# Editing a minibinder against the Rhabdochlamydia IS110 family transposase

Target sequence: MKHYIGLDVSMKRTFICVLNEQGKIVHEGSEKTDPDLLADDFSKRDFQEIVVGFESGCLSHYLVTGFRKRAIDPLCMDARKLSTILALKINKTDKNDARGIAEALRSGMYTSLISN

Starting minibinder: MLNFDKKVLDKIISIAKENGDDDVLDFLKNSDDDYFKIVLISSVQNIIDYGGDEEDVEEYVDEVKEEFSEKYVEYIKLILEAVLKELQ

In silico complex, binder last:
């Protein structure tokens, strides 16, 4: 069973929302913006298959490389294109931003960055 | 720093030298702020790996403003602009 992990990345804290395949929230939380600590948090819940994603930003390379060392290949989404999907939300919070990202992952409504 | 990508850090230092930014060079050599260095290196590597433009630099600068002083924001802006120019 897949779980979709949306990360709303800020400089020091990252908000986490996990959706199951039916779009139900099964976990919400936050962790220090550190790929090792985030990966540890994901493993605590013994999910069988995860899809991890976050929008592009200044910490993208740091997070992608850190997650890959932990055998996680995250989806780094083009922030400018993703903002159109998230702009449909009213009264957003960090939990809602992470939820929107997880929903984009679950629904496949995103554009990934392409490495040069 | 063993935890940093030394090749990227060396490139950043080289750009600061070419631009005559002695204050930036002194900061990079003497700063103990590992987190700012992580942010700077990641930002530069994003532009190298994914491509970038002036809008990306503005967005990264806006993110850095969330947690860092005006002096740090000025340093990262100067470096990112120089990196972008060199890649063009």

All structures and effects described here are unverified predictions from a structural model, not measurements.

## Variant 1

D49N/E67Q was examined, and predicted binding was essentially unaffected. Binder Asn49 lost the backbone hydrogen bond that Asp49 had made with target Asn116, while Gln67 kept target Met11 but released Lys12. Binder Tyr50 traded target Leu113 and Ser115 for His61 and Ile114. Neither acidic side chain seemed essential, and the starting design remained the current lead.

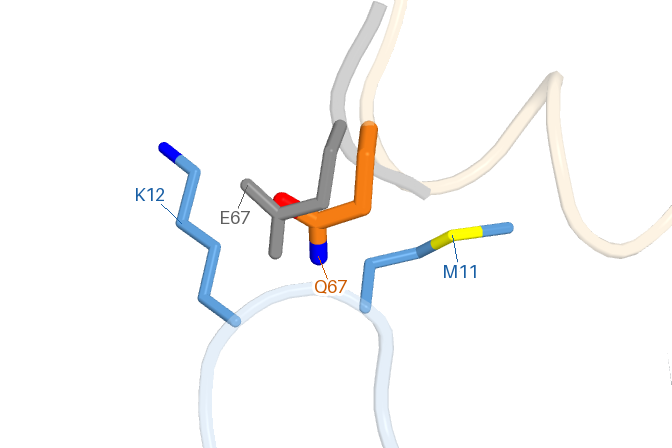
E67Q beside target Met11 and Lys12, with the old side chain gray, the new one orange and target residues blue. In every panel, a dashed line is a polar contact in that particular model; only those that persist from model to model count as bonds in the text.

## Variant 2

S42M/D53E/E55D brought a steep decline in predicted affinity and was dropped. No reliable complex emerged. Binder Ser42 had hydrogen-bonded to the target backbone at Cys58, His61 and Tyr62, a role ill suited to the longer, nonpolar methionine. The other edits kept their charge but may have misaligned the salt bridges to target Arg80.

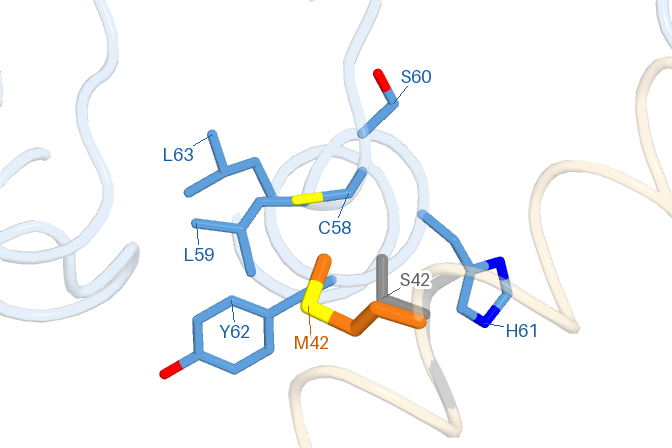
S42M laid onto the earlier design's pose, with target residues Cys58 through Leu63.

## Variant 3

With V39Y/N46H/Y50L, the binder was expected to bind far worse, and the edits were discarded. Its placement became uncertain. Binder Val39 had rested against target Met11 and Leu59, and Asn46 had bonded to the backbone at Gly57, Cys58 and His61, so rings may have crowded both sites. Leucine also shortened binder residue 50, previously against target Leu113 and Ser115.

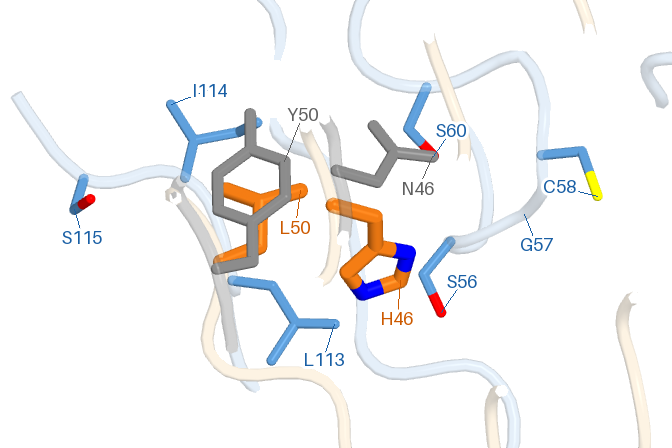
Y50L and N46H near target Gly57, Cys58, Ser60 and Leu113 through Ser115.

## Variant 4

N46L/D53G reduced predicted binding and was not kept. Binder Leu46 touched target Cys58, Ser60, His61 and Ile114, but lacked asparagine's hydrogen bonds to the target backbone. Gly53 gave up the salt bridge to target Arg80, although binder Glu59 formed one. The new nonpolar contacts apparently did not repay the polar losses.

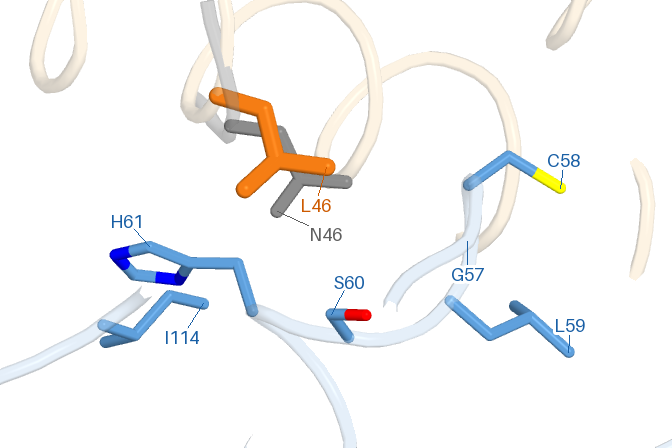
N46L among target Gly57 through His61 and Ile114.

## Variant 5

After D49Y/F68Y, predicted affinity was higher, and this variant became the current lead. Binder Tyr49 lay against target His61, replacing aspartate's backbone bond with Asn116, and binder Tyr50 also reached His61. Tyr68 only grazed target Met11, which Phe68 had contacted more fully. Aromatic cover for the histidine was a plausible benefit, though neither edit was tested alone.

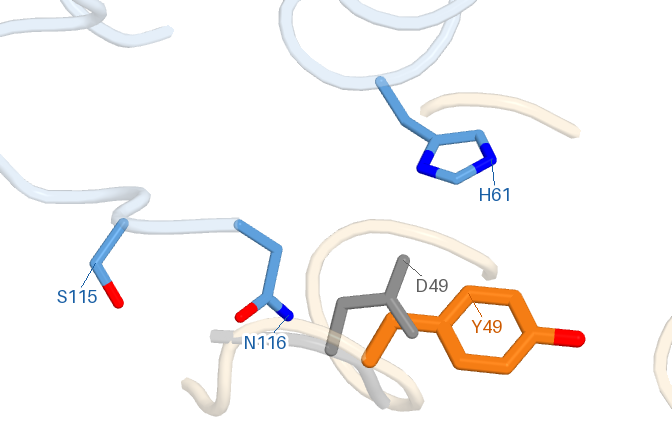
D49Y with target His61, Ser115 and Asn116.

## Variant 6

The modelled interaction of D56S/Y60R/E63N was much weaker than the current lead's, so it was set aside. No dependable binding geometry remained. Binder Asp56 had paired with target Arg80, while Tyr60 and Glu63 had covered target Gly57 and Cys58, with Glu63 bonding to the Cys58 backbone. Removing both acids and adding arginine may have made this helix too positive near Arg80.

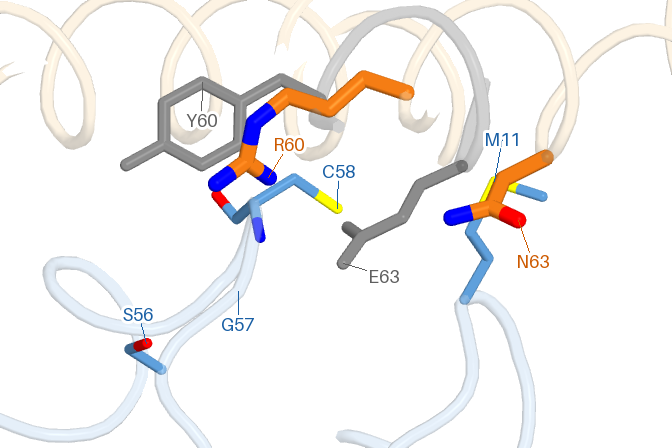
E63N and Y60R with target Met11, Ser56, Gly57 and Cys58.

## Variant 7

I38M/V39R/D56P was examined next; it sharply diminished predicted binding and was rejected. The binder found no convincing position. Its Ile38 had touched target Tyr62, and its Val39 had met Met11 and Cys58, largely nonpolar surroundings for an arginine. Proline removed a salt bridge to target Arg80 and could also have distorted the binder's fourth helix.

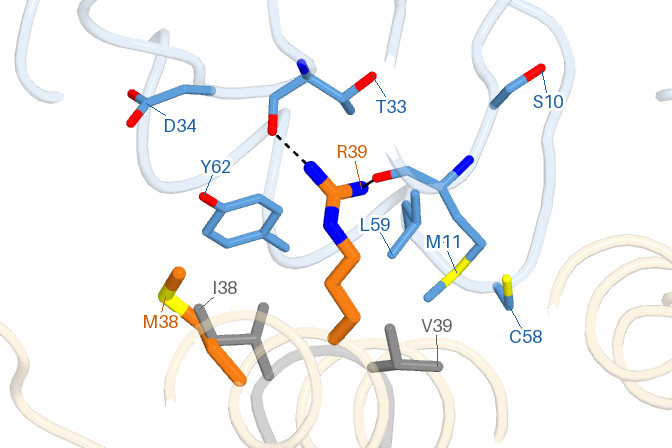
V39R and I38M near target Met11, Cys58, Leu59 and Tyr62.

## Variant 8

For Y35F/Y60D, computed affinity stayed about level, leaving the current lead in place. Binder Phe35 lost tyrosine's hydrogen bond to the target Met11 backbone but contacted both Met11 and Leu59. Asp60 retained target Cys58 and lost Gly57. Neither the hydroxyl at binder position 35 nor the ring at 60 appeared necessary.

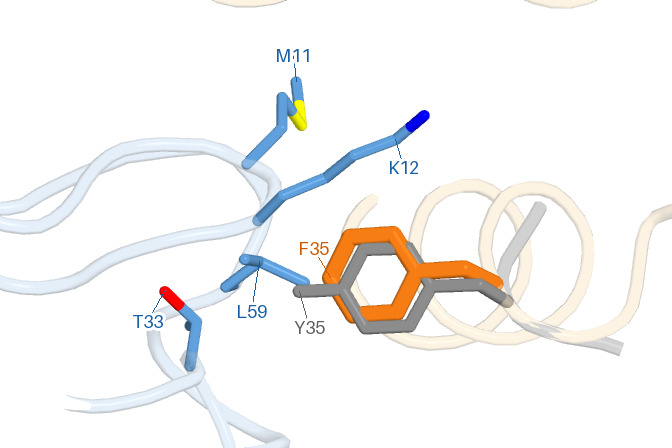
Y35F with target Met11, Lys12, Thr33 and Leu59.

## Variant 9

With Y35F/D56T/L80A, the binder was predicted to bind better, and all three edits were carried forward. Binder Phe35 again met target Met11 and Leu59, while Thr56 replaced aspartate's salt bridge to target Arg80 with a hydrogen bond. Binder residue 80 had no lasting target contact before or after. Y35F had also appeared in the neutral variant 8, so the source of the gain remained unclear.

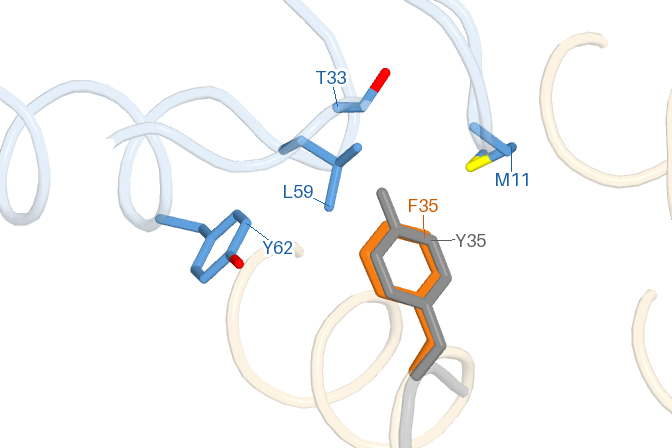
Y35F with target Met11, Thr33, Leu59 and Tyr62.

## Variant 10

L2P/N46T/Y60M left predicted binding much as it was and was not adopted. Binder Thr46 touched target Ser60 and kept the bond to the His61 backbone, giving up asparagine's bonds to Gly57 and Cys58. Met60 retained target Cys58 but not Gly57, and binder residue 2 stayed off the interface. A small polar side chain seemed adequate at 46.

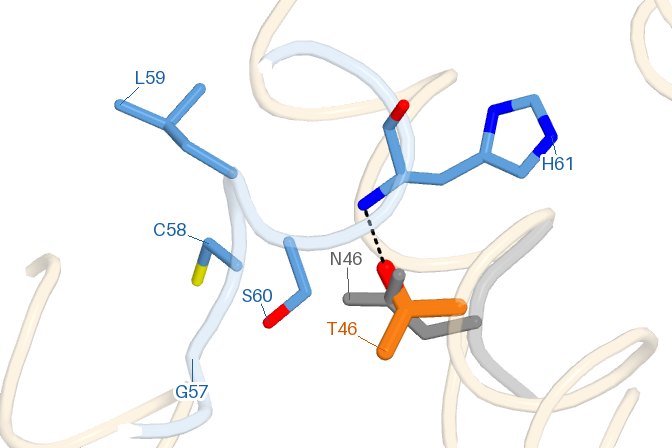
N46T beside target Gly57 through His61.

## Variant 11

After F35M/I38F/V39K, predicted affinity was far lower, and the current lead stood. The complex could not be modelled reliably. Binder Phe35, Ile38 and Val39 had formed a hydrophobic face against target Met11, Cys58, Leu59 and Tyr62. Lysine may have buried a charge there, although the other edits also reshaped that face.

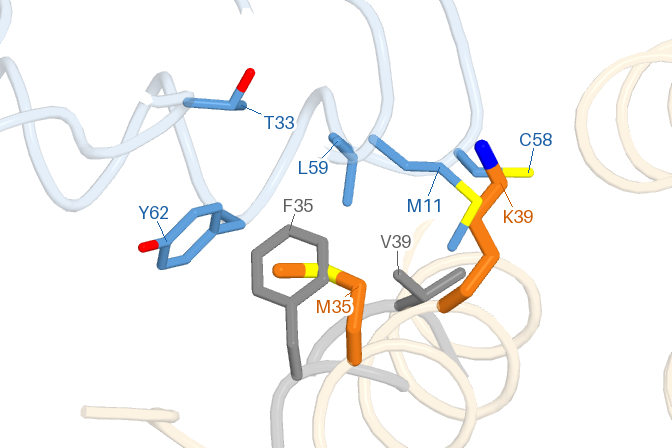
V39K and F35M with target Met11, Thr33, Cys58, Leu59 and Tyr62.

## Variant 12

The I38W/Y49Q/Y50N variant lost much of the current lead's predicted strength and was abandoned. It gave no trustworthy arrangement. Tryptophan may have been too bulky where binder Ile38 had met target Tyr62. The amides also removed binder Tyr49 and Tyr50, whose rings had covered target His61 and, for Tyr50, Ile114.

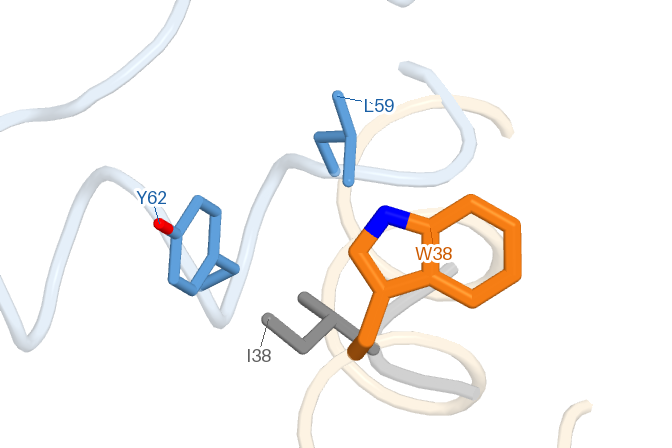
I38W laid onto the earlier design's pose, beside target Leu59 and Tyr62.

## Variant 13

Q45G/N46T/Y60M enhanced predicted binding and became the current lead. Binder Thr46 and Met60 made the same contacts as in variant 10. Gly45 largely gave up glutamine's contact with target His61, while binder Phe4 gained target His61, Tyr62 and Thr65. Removing the glutamine side chain may have made room for Phe4. The comparison with variant 10 pointed to Q45G, though L2P could have masked a benefit there.

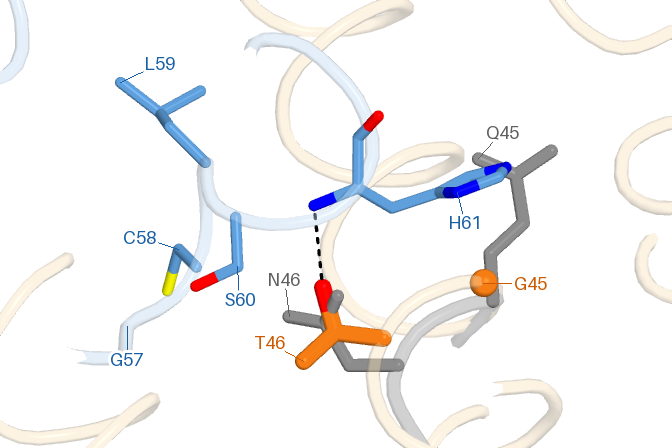
N46T and Q45G with target Gly57 through His61.

## Variant 14

E55Q/V83A showed little departure from the current lead in predicted affinity and was not retained. Binder Gln55 still lay against target Arg80, with a hydrogen bond replacing the salt bridge. Binder residue 83 made no persistent target contact in either form. A neutral polar partner at 55 apparently sufficed.

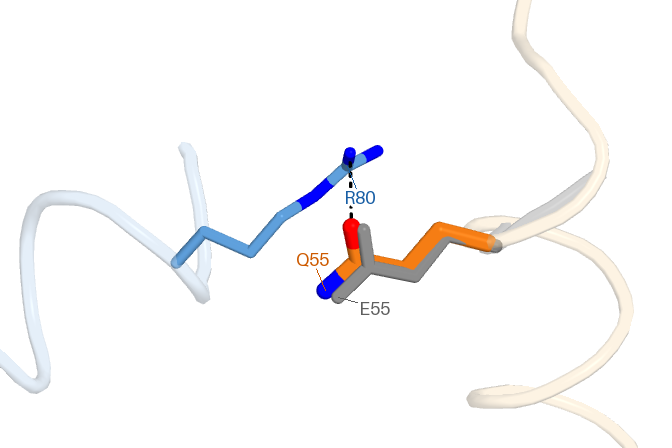
E55Q beside target Arg80.

## Variant 15

With G45I/Y49R/Y50L, the binder was expected to bind much worse, so the edits were dropped. Binder Ile45 contacted target His61, while binder Phe4 lost target Tyr62 and Thr65, possibly through crowding. Arg49 gave up tyrosine's contacts with target His61 and Asn116, only brushing Ile114 and Ser115. Leu50 kept target Leu113 and exchanged Ser115 for Ile114. Lost aromatic contacts may have contributed to the decline.

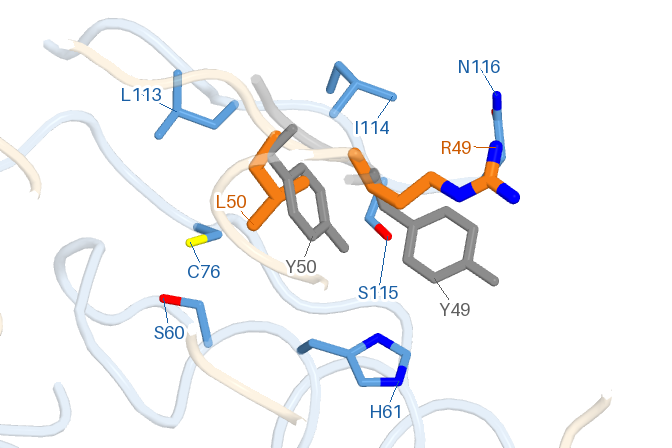
Y50L and Y49R near target Ser60, His61 and Leu113 through Asn116.

## Variant 16

F35D/S42D/E55K greatly reduced predicted binding and was discarded. Binder Asp35 lost the hydrophobic contacts with target Met11 and Leu59. Asp42 still touched target Tyr62 but lost serine's bonds to the target backbone, probably because a carboxylate cannot donate them. Lys55 put a like charge beside target Arg80, ending that salt bridge, and binder Phe4 also left the target.

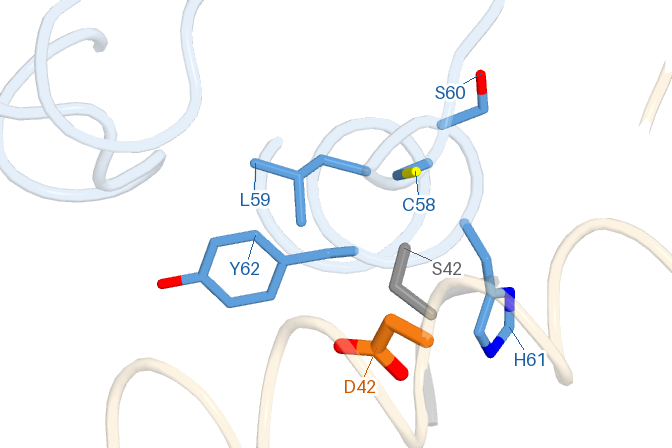
S42D beside target Cys58 through Tyr62.

## What the predictions favor

Variant 13 was the best design overall, with a confidently modelled interface and far better predicted binding than the start. It carried Y35F/Q45G/N46T/D49Y/D56T/Y60M/F68Y/L80A.

Final sequence: MLNFDKKVLDKIISIAKENGDDDVLDFLKNSDDDFFKIVLISSVGTIIYYGGDEETVEEMVDEVKEEYSEKYVEYIKLIAEAVLKELQ

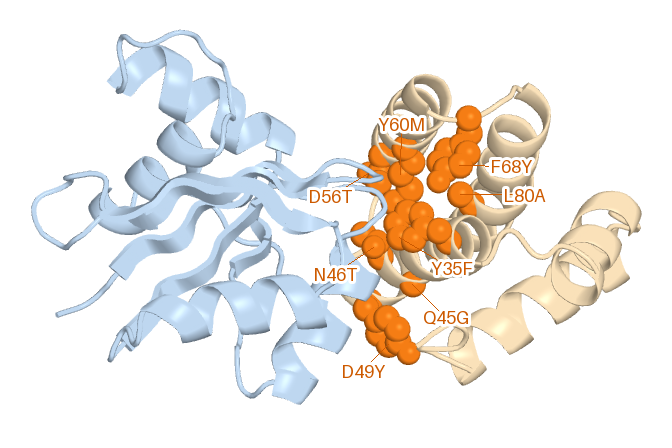
The final complex, with the target pale blue, the binder pale orange and side chains that differ from the start as orange spheres.

The predictions favored a binder whose third helix presented hydrophobic residues to target Met11, Leu59 and Tyr62: an aromatic at 35, isoleucine at 38 and valine at 39. Small polar residues at binder positions 42 and 46 bonded to the target backbone between Cys58 and Tyr62, with serine at 42 and threonine or asparagine at 46.

Around target His61, the favored binder had Tyr49 and Phe4, with glycine at 45 apparently leaving room. Binder Tyr50 covered target Leu113 and Ser115. Target Arg80 suited acidic or neutral hydrogen-bonding partners, supplied by binder Asp53, Glu55, Thr56 and Glu59. Binder Met60 and Glu63 covered target Cys58, although position 60 also tolerated tyrosine and aspartate.

The predictions argued against charge or extra bulk on the hydrophobic face, replacing binder Ser42, losing the rings at 49 and 50, and placing positive residues near target Arg80. These cautions came from combined edits, so the cost of each alone remained uncertain.